Biochemist: What are the sequences?

Structural biologist: The target is the chromosome partitioning protein ParB from Machinavirus, possibly a single domain: MGTYREGPESTVTHRSHDYSVDALLDIAERHSLVQIPVSRIEWILNETTLDDERVKNADTDYPIIVLHEGSLYIVLDGAHRLAKAVAEGRDTIAAKILVPANLPKPVR

The starting binder is a nanobody, numbered sequentially rather than by an antibody scheme: QVQLVESGGRLVQTGGSLRLSCAASGDLSQIAIMGWFRQAPGKEREFVAAIGRRGGRTYYADSVAGRFTISRDNAKNTVALQMNSLKPEDTAIYYCAAFGFSSSGRFKSYWGQGTQVTVSS

Biochemist: Where does it sit?

Structural biologist: CDR3 runs along the target's Thr13 to Ser16 and Ile74 to Asp77, while CDR1 and CDR2 meet helical Glu47. All structures and binding effects here are computed, not measured. Each step is compared with the parent, the best design so far.

Biochemist: In CDR3, Phe107 packs against target Ile74 and Leu76, and Ser109 hydrogen-bonds along Thr13 to Ser16. Say we introduce F107V and S109V. Gain, loss, or no real change?

Structural biologist: A predicted loss. The pose shifts, Val107 keeps only target Leu76, and Val109 moves to Tyr19. Losing serine's hydrogen bonds may unseat the loop.

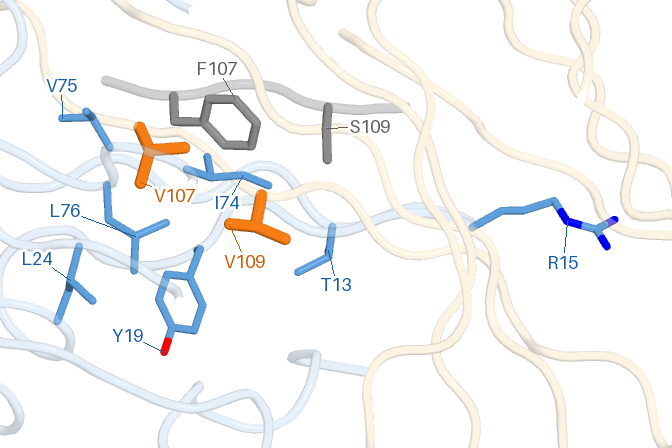
F107V and S109V near target Thr13, Tyr19 and Leu76, with old side chains gray, new ones orange and target residues blue. Each close-up shows one of several predicted models, with close polar atoms joined by dashes; the discussion ignores those that don't recur across predictions.

Biochemist: Does Y59T with S109F bind more tightly than the parent? CDR2's Tyr59 hydrogen-bonds to target Glu47, and Ser109 has its polar network.

Structural biologist: No, less tightly, the prediction says. The pose shifts, with Thr59 against target Ser71 and Phe109 against Tyr19 and Leu103. This packing apparently cannot replace the hydrogen bonds.

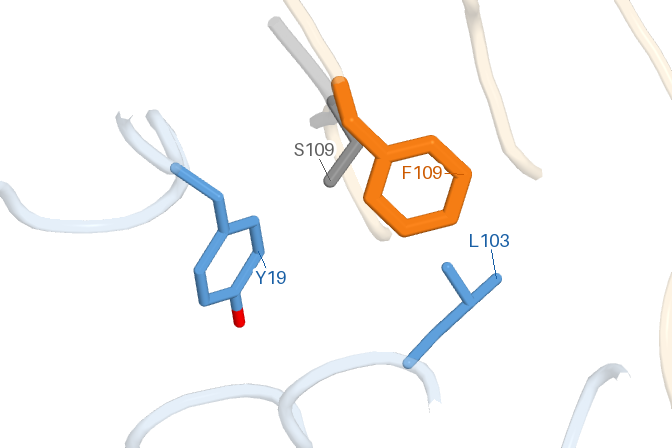
S109F near target Tyr19 and Leu103, with the old binder laid onto the new pose.

Biochemist: In CDR2, Gly52 grazes target Glu47 and Arg57 salt-bridges to it. Would you expect G52R with R57K to loosen the hold?

Structural biologist: Yes, it loosens in the model. Arg52 packs against that glutamate, but Lys57 finds no stable partner. Nearby positive charge seems a poor replacement for a well-placed salt bridge.

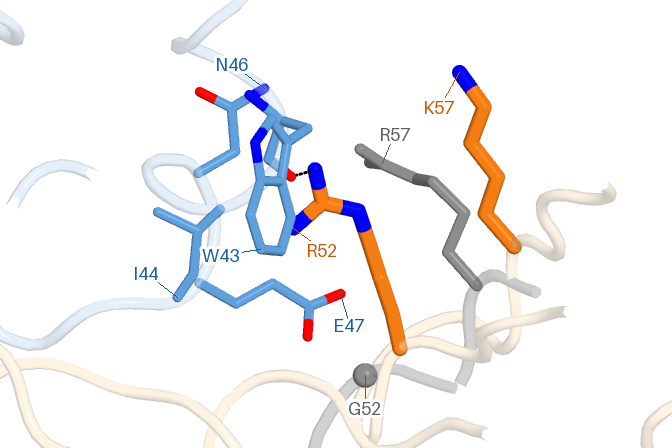
G52R and R57K near target Asn46 and Glu47.

Biochemist: Binder Arg54 brushes target Thr49, and Ser103's backbone hydrogen-bonds to the target's own Arg54. What consequence do R54V and S103T have?

Structural biologist: Essentially none; predicted binding is unchanged. Val54 makes no lasting contact and Thr103 only glancing ones, suggesting neither original contributes much.

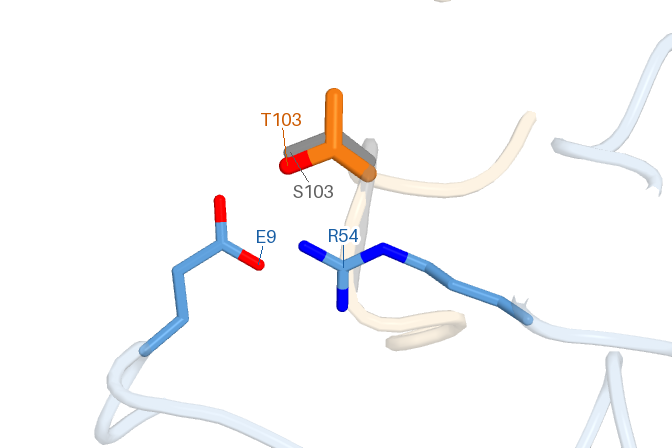
S103T near target Glu9 and Arg54.

Biochemist: Ser104 skims target Glu9, Arg54 and His80, while Phe107 lies on Ile74 and Leu76. What do S104Y and F107L do to affinity?

Structural biologist: They raise predicted affinity, making this the parent. Tyr104 packs against target Gly7, Pro8 and Arg54, and Leu107 adds His14. Binder Gly105 gains backbone bonds to target Gly78 and Ala79. Either substitution could help seat the loop.

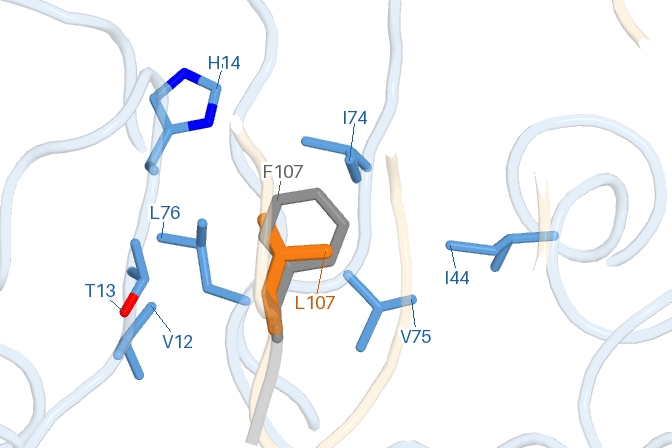
F107L near target His14, Ile74 and Leu76.

Biochemist: CDR1's Ala32 touches target Glu47 and Thr48; Tyr104 covers Gly7, Pro8 and Arg54. Gain or loss with A32N and Y104L?

Structural biologist: No real change is predicted. Asn32 keeps alanine's partners, and Leu104 packs against target Glu6, Gly7 and Glu9, perhaps an even trade.

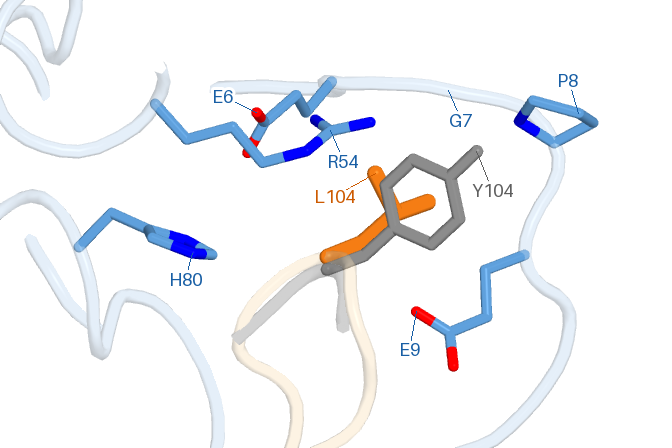
Y104L near target Glu6, Gly7, Pro8 and Glu9.

Biochemist: Still with Tyr104 on that patch, does Y104W alone bind more tightly?

Structural biologist: Yes, more tightly in the model, and it becomes the parent. Tryptophan has the same partners, and its broader ring probably covers them better, even though binder Lys108 loses a salt bridge to target Glu9.

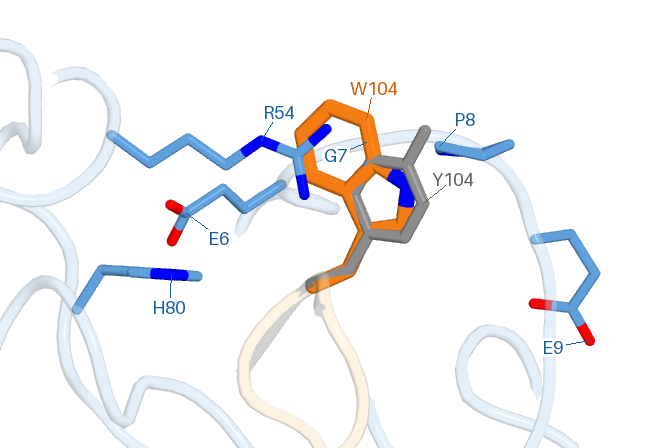
Y104W near target Gly7, Pro8 and Arg54.

Biochemist: Trp104 now occupies that patch, and Lys108 hydrogen-bonds to target Thr11 and Thr13. Would W104Y with K108L loosen the hold?

Structural biologist: No, the predicted hold is about the same. Tyr104 keeps the patch, while Leu108 only grazes target Thr13. The contacts don't explain why giving up tryptophan costs so little here.

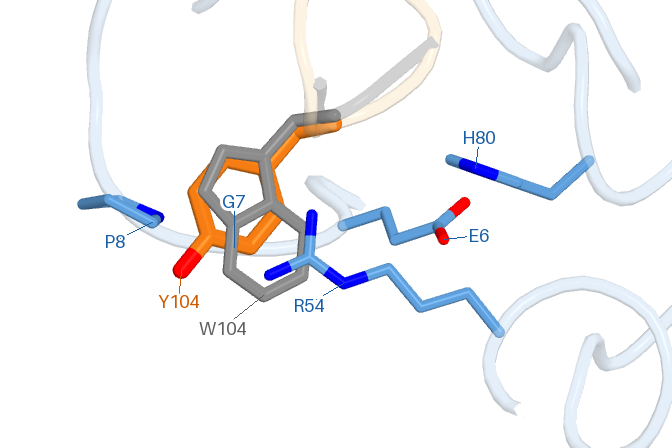
W104Y near target Gly7, Pro8 and Arg54.

Biochemist: CDR1's Ile33 rests on target Glu47, and Ser103's backbone bonds to target Arg54. What follows from I33V and S103D?

Structural biologist: Computed binding barely changes. Both contacts survive, plausibly because valine resembles isoleucine and a backbone bond needs no particular side chain.

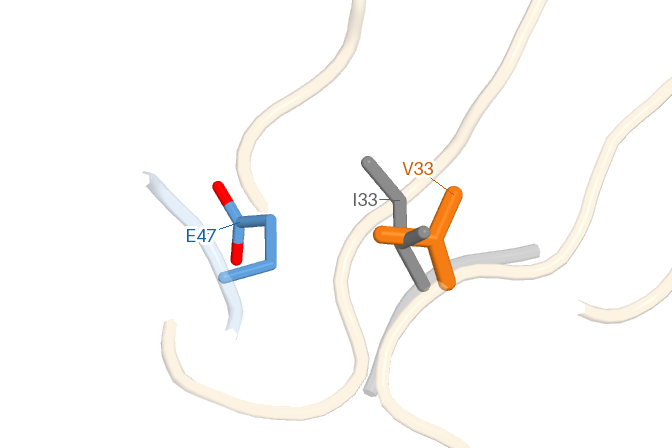
I33V beside target Glu47.

Biochemist: What does W104S do to affinity, replacing the ring on target Gly7, Pro8 and Arg54?

Structural biologist: It lowers predicted affinity. Serine hydrogen-bonds to target Glu9 but abandons that packing. This isolated substitution suggests the position needs bulk.

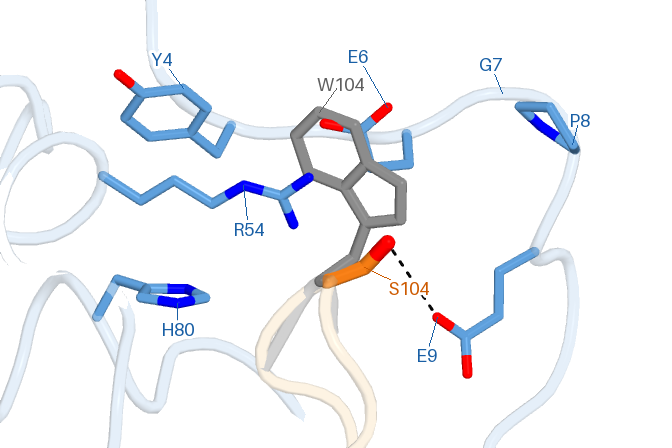
W104S near target Gly7, Pro8, Glu9 and Arg54.

Biochemist: CDR3's Tyr110 lies against target Thr13 and Ser16. Say we introduce Y110F. Gain, loss, or neither?

Structural biologist: Neither, by prediction. Phenylalanine packs the same way, so the hydroxyl looks dispensable.

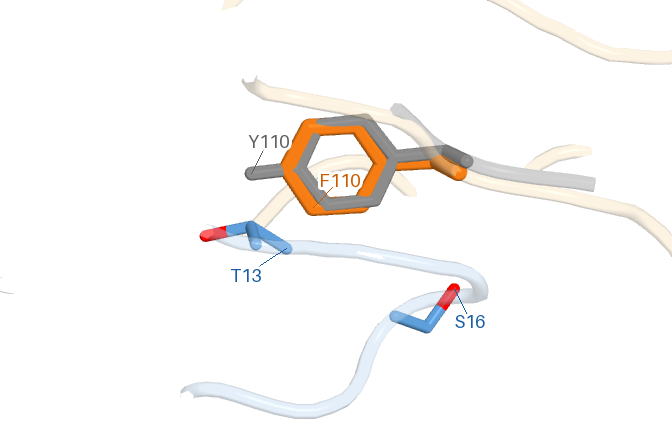
Y110F beside target Thr13 and Ser16.

Biochemist: In this parent, binder Arg54 hydrogen-bonds to target Thr49, and Leu107 pairs backbones with Thr13 and Leu76. Does R54T with L107F bind more tightly?

Structural biologist: No, far less tightly in the model. Thr54 loses contact, Phe107 loses the backbone bond to target Leu76, and Gly105's backbone bonds disappear. Since valine was tolerated at binder position 54, I suspect the ring displaces the loop, though the substitutions aren't separated.

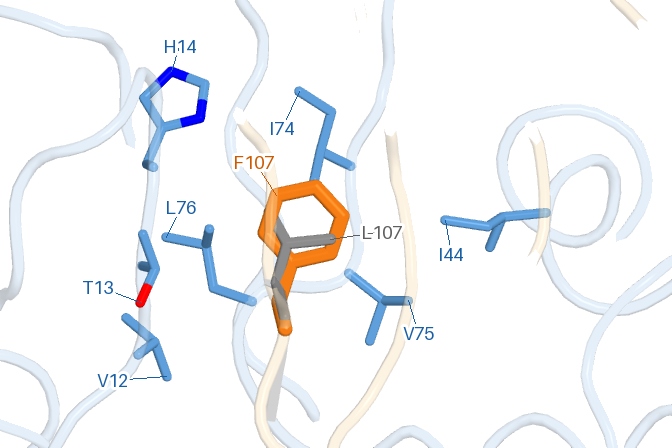
L107F near target Thr13, Ile74 and Leu76.

Biochemist: Ile33 touches target Glu47, and CDR3's Phe99 packs against Trp43, Ile44 and Ile74. Would I33E with F99L loosen the hold?

Structural biologist: Yes, it is predicted to loosen. Both new residues make only faint contact. Leucine probably underfills the hydrophobic patch, and Glu33 may be repelled by target Glu47.

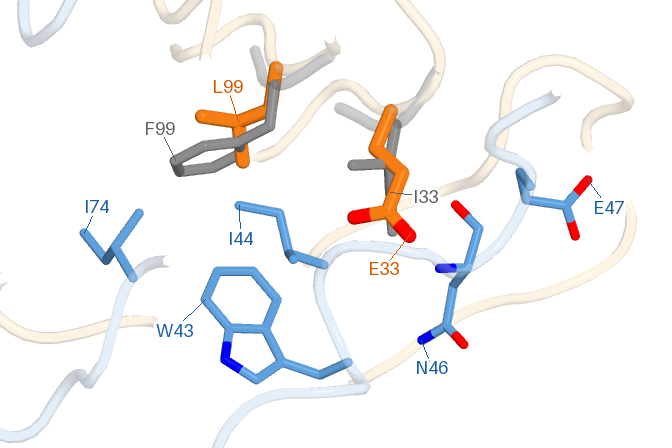
F99L and I33E near target Trp43, Ile44, Glu47 and Ile74.

Biochemist: Ser103 bonds through its backbone to target Arg54, and Gly105 to Gly78 and Ala79. What consequence do S103L and G105H have?

Structural biologist: Predicted binding becomes much weaker. Leu103 disengages, and His105 reaches target Leu50 and His80 but forfeits glycine's backbone bonds. A side chain there may prevent close approach, although the leucine could share responsibility.

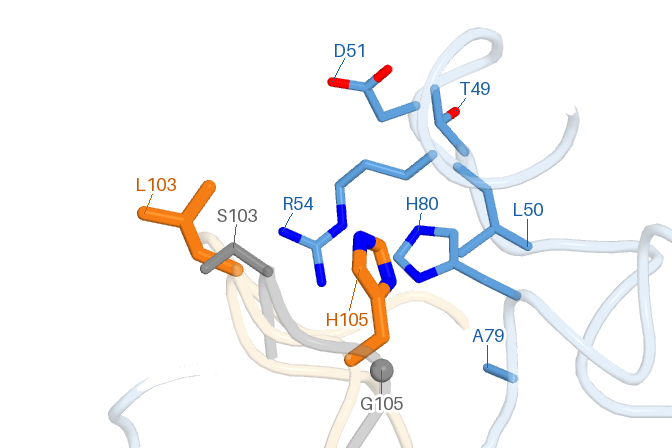
G105H and S103L near target Leu50, Arg54, Ala79 and His80.

Biochemist: Binder Arg54 still bonds to target Thr49, and Ser103 to target Arg54. What do R54K and S103N do to affinity?

Structural biologist: Nothing meaningful; predicted affinity holds steady. Asn103 retains the backbone bond. Lys54 loses its partner, which suggests that contact is expendable.

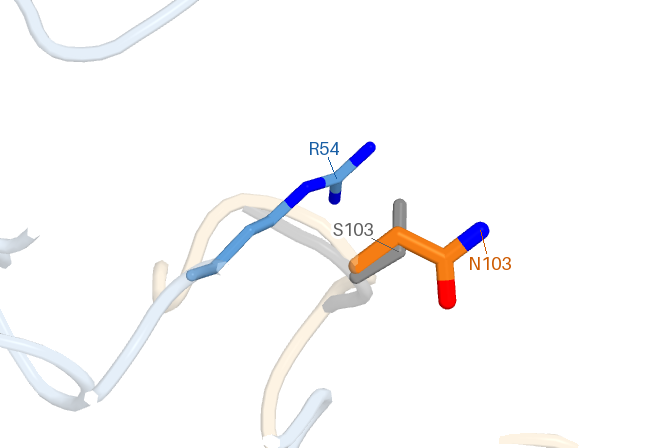
S103N beside target Arg54.

Biochemist: With Ile33 on target Glu47 and Ser103 bonded as before, say we introduce I33Q and S103D. Gain or loss?

Structural biologist: No real change in the model. Asp103 keeps its bond, and Gln33 hydrogen-bonds to the backbone of target Trp43 and Ile44, perhaps offsetting lost packing.

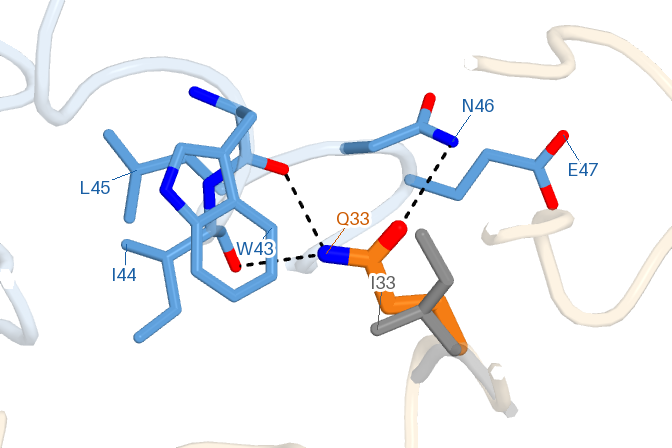
I33Q near target Trp43, Ile44 and Glu47.

Biochemist: CDR3's Phe101 nestles among target Ile44, Thr48, Val75 and Ala79, and Lys108 bonds to Thr11 and Thr13. Does F101Y with K108R bind more tightly?

Structural biologist: Yes, more tightly by prediction, so both carry forward. Tyr101 adds target Leu45, Arg108 keeps the Thr11 bond, and binder Ser103 and Trp104 gain backbone bonds to target Glu9. Fuller packing may help, but neither substitution is isolated.

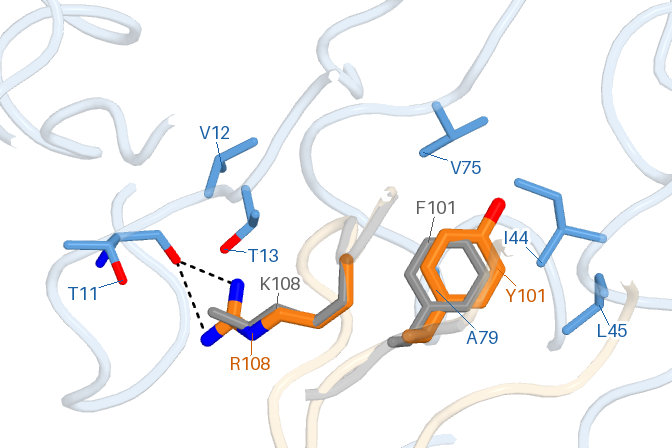
F101Y and K108R near target Thr11, Ile44, Leu45 and Val75.

Biochemist: CDR2's Gly55 grazes target Glu47, and Arg108 bonds to Thr11's backbone. Would G55A with R108N loosen the hold?

Structural biologist: Yes, the predicted hold loosens greatly. Asn108 switches to target Thr13, and Ala55 still only grazes Glu47. Binder Arg57 loses its salt bridge and Phe99 its packing on target Trp43. Alanine may distort CDR2, but I can't separate the effects.

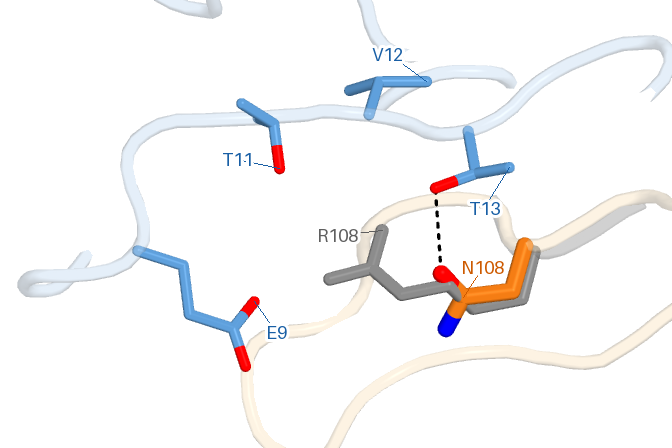
R108N near target Thr11 and Thr13.

Biochemist: Which design comes out best?

Structural biologist: The one with F101Y, S104W, F107L and K108R. It has a confidently modelled interface and is predicted to bind far better than the start: QVQLVESGGRLVQTGGSLRLSCAASGDLSQIAIMGWFRQAPGKEREFVAAIGRRGGRTYYADSVAGRFTISRDNAKNTVALQMNSLKPEDTAIYYCAAFGYSSWGRLRSYWGQGTQVTVSS

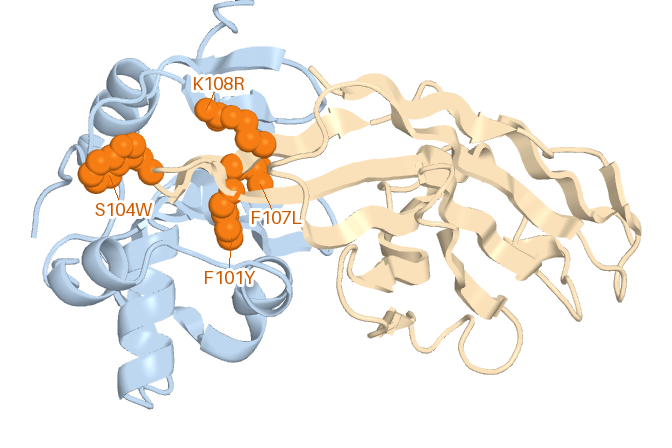
The final complex, with the target pale blue, the binder pale orange and side chains that differ from the start as orange spheres.

Biochemist: So what does this target want?

Structural biologist: The predictions favor a closely seated CDR3, with Gly105, Leu107 and Ser109 making backbone bonds and Arg106 salt-bridging target Asp77. They favor aromatics at binder positions 99 and 101 around target Ile44, and bulk, preferably tryptophan, at 104 over target Gly7 and Pro8. Binder Arg57 and Tyr59 hold target Glu47, and Arg108 reaches Thr11. Binder position 103 accepts small polar residues, and 110 either tyrosine or phenylalanine.

Avoid serine at binder position 104. On the less certain evidence of paired substitutions, also avoid side chains at 55 and 105, phenylalanine or valine at 107, hydrophobic residues at 109, and losing the salt bridge at 57.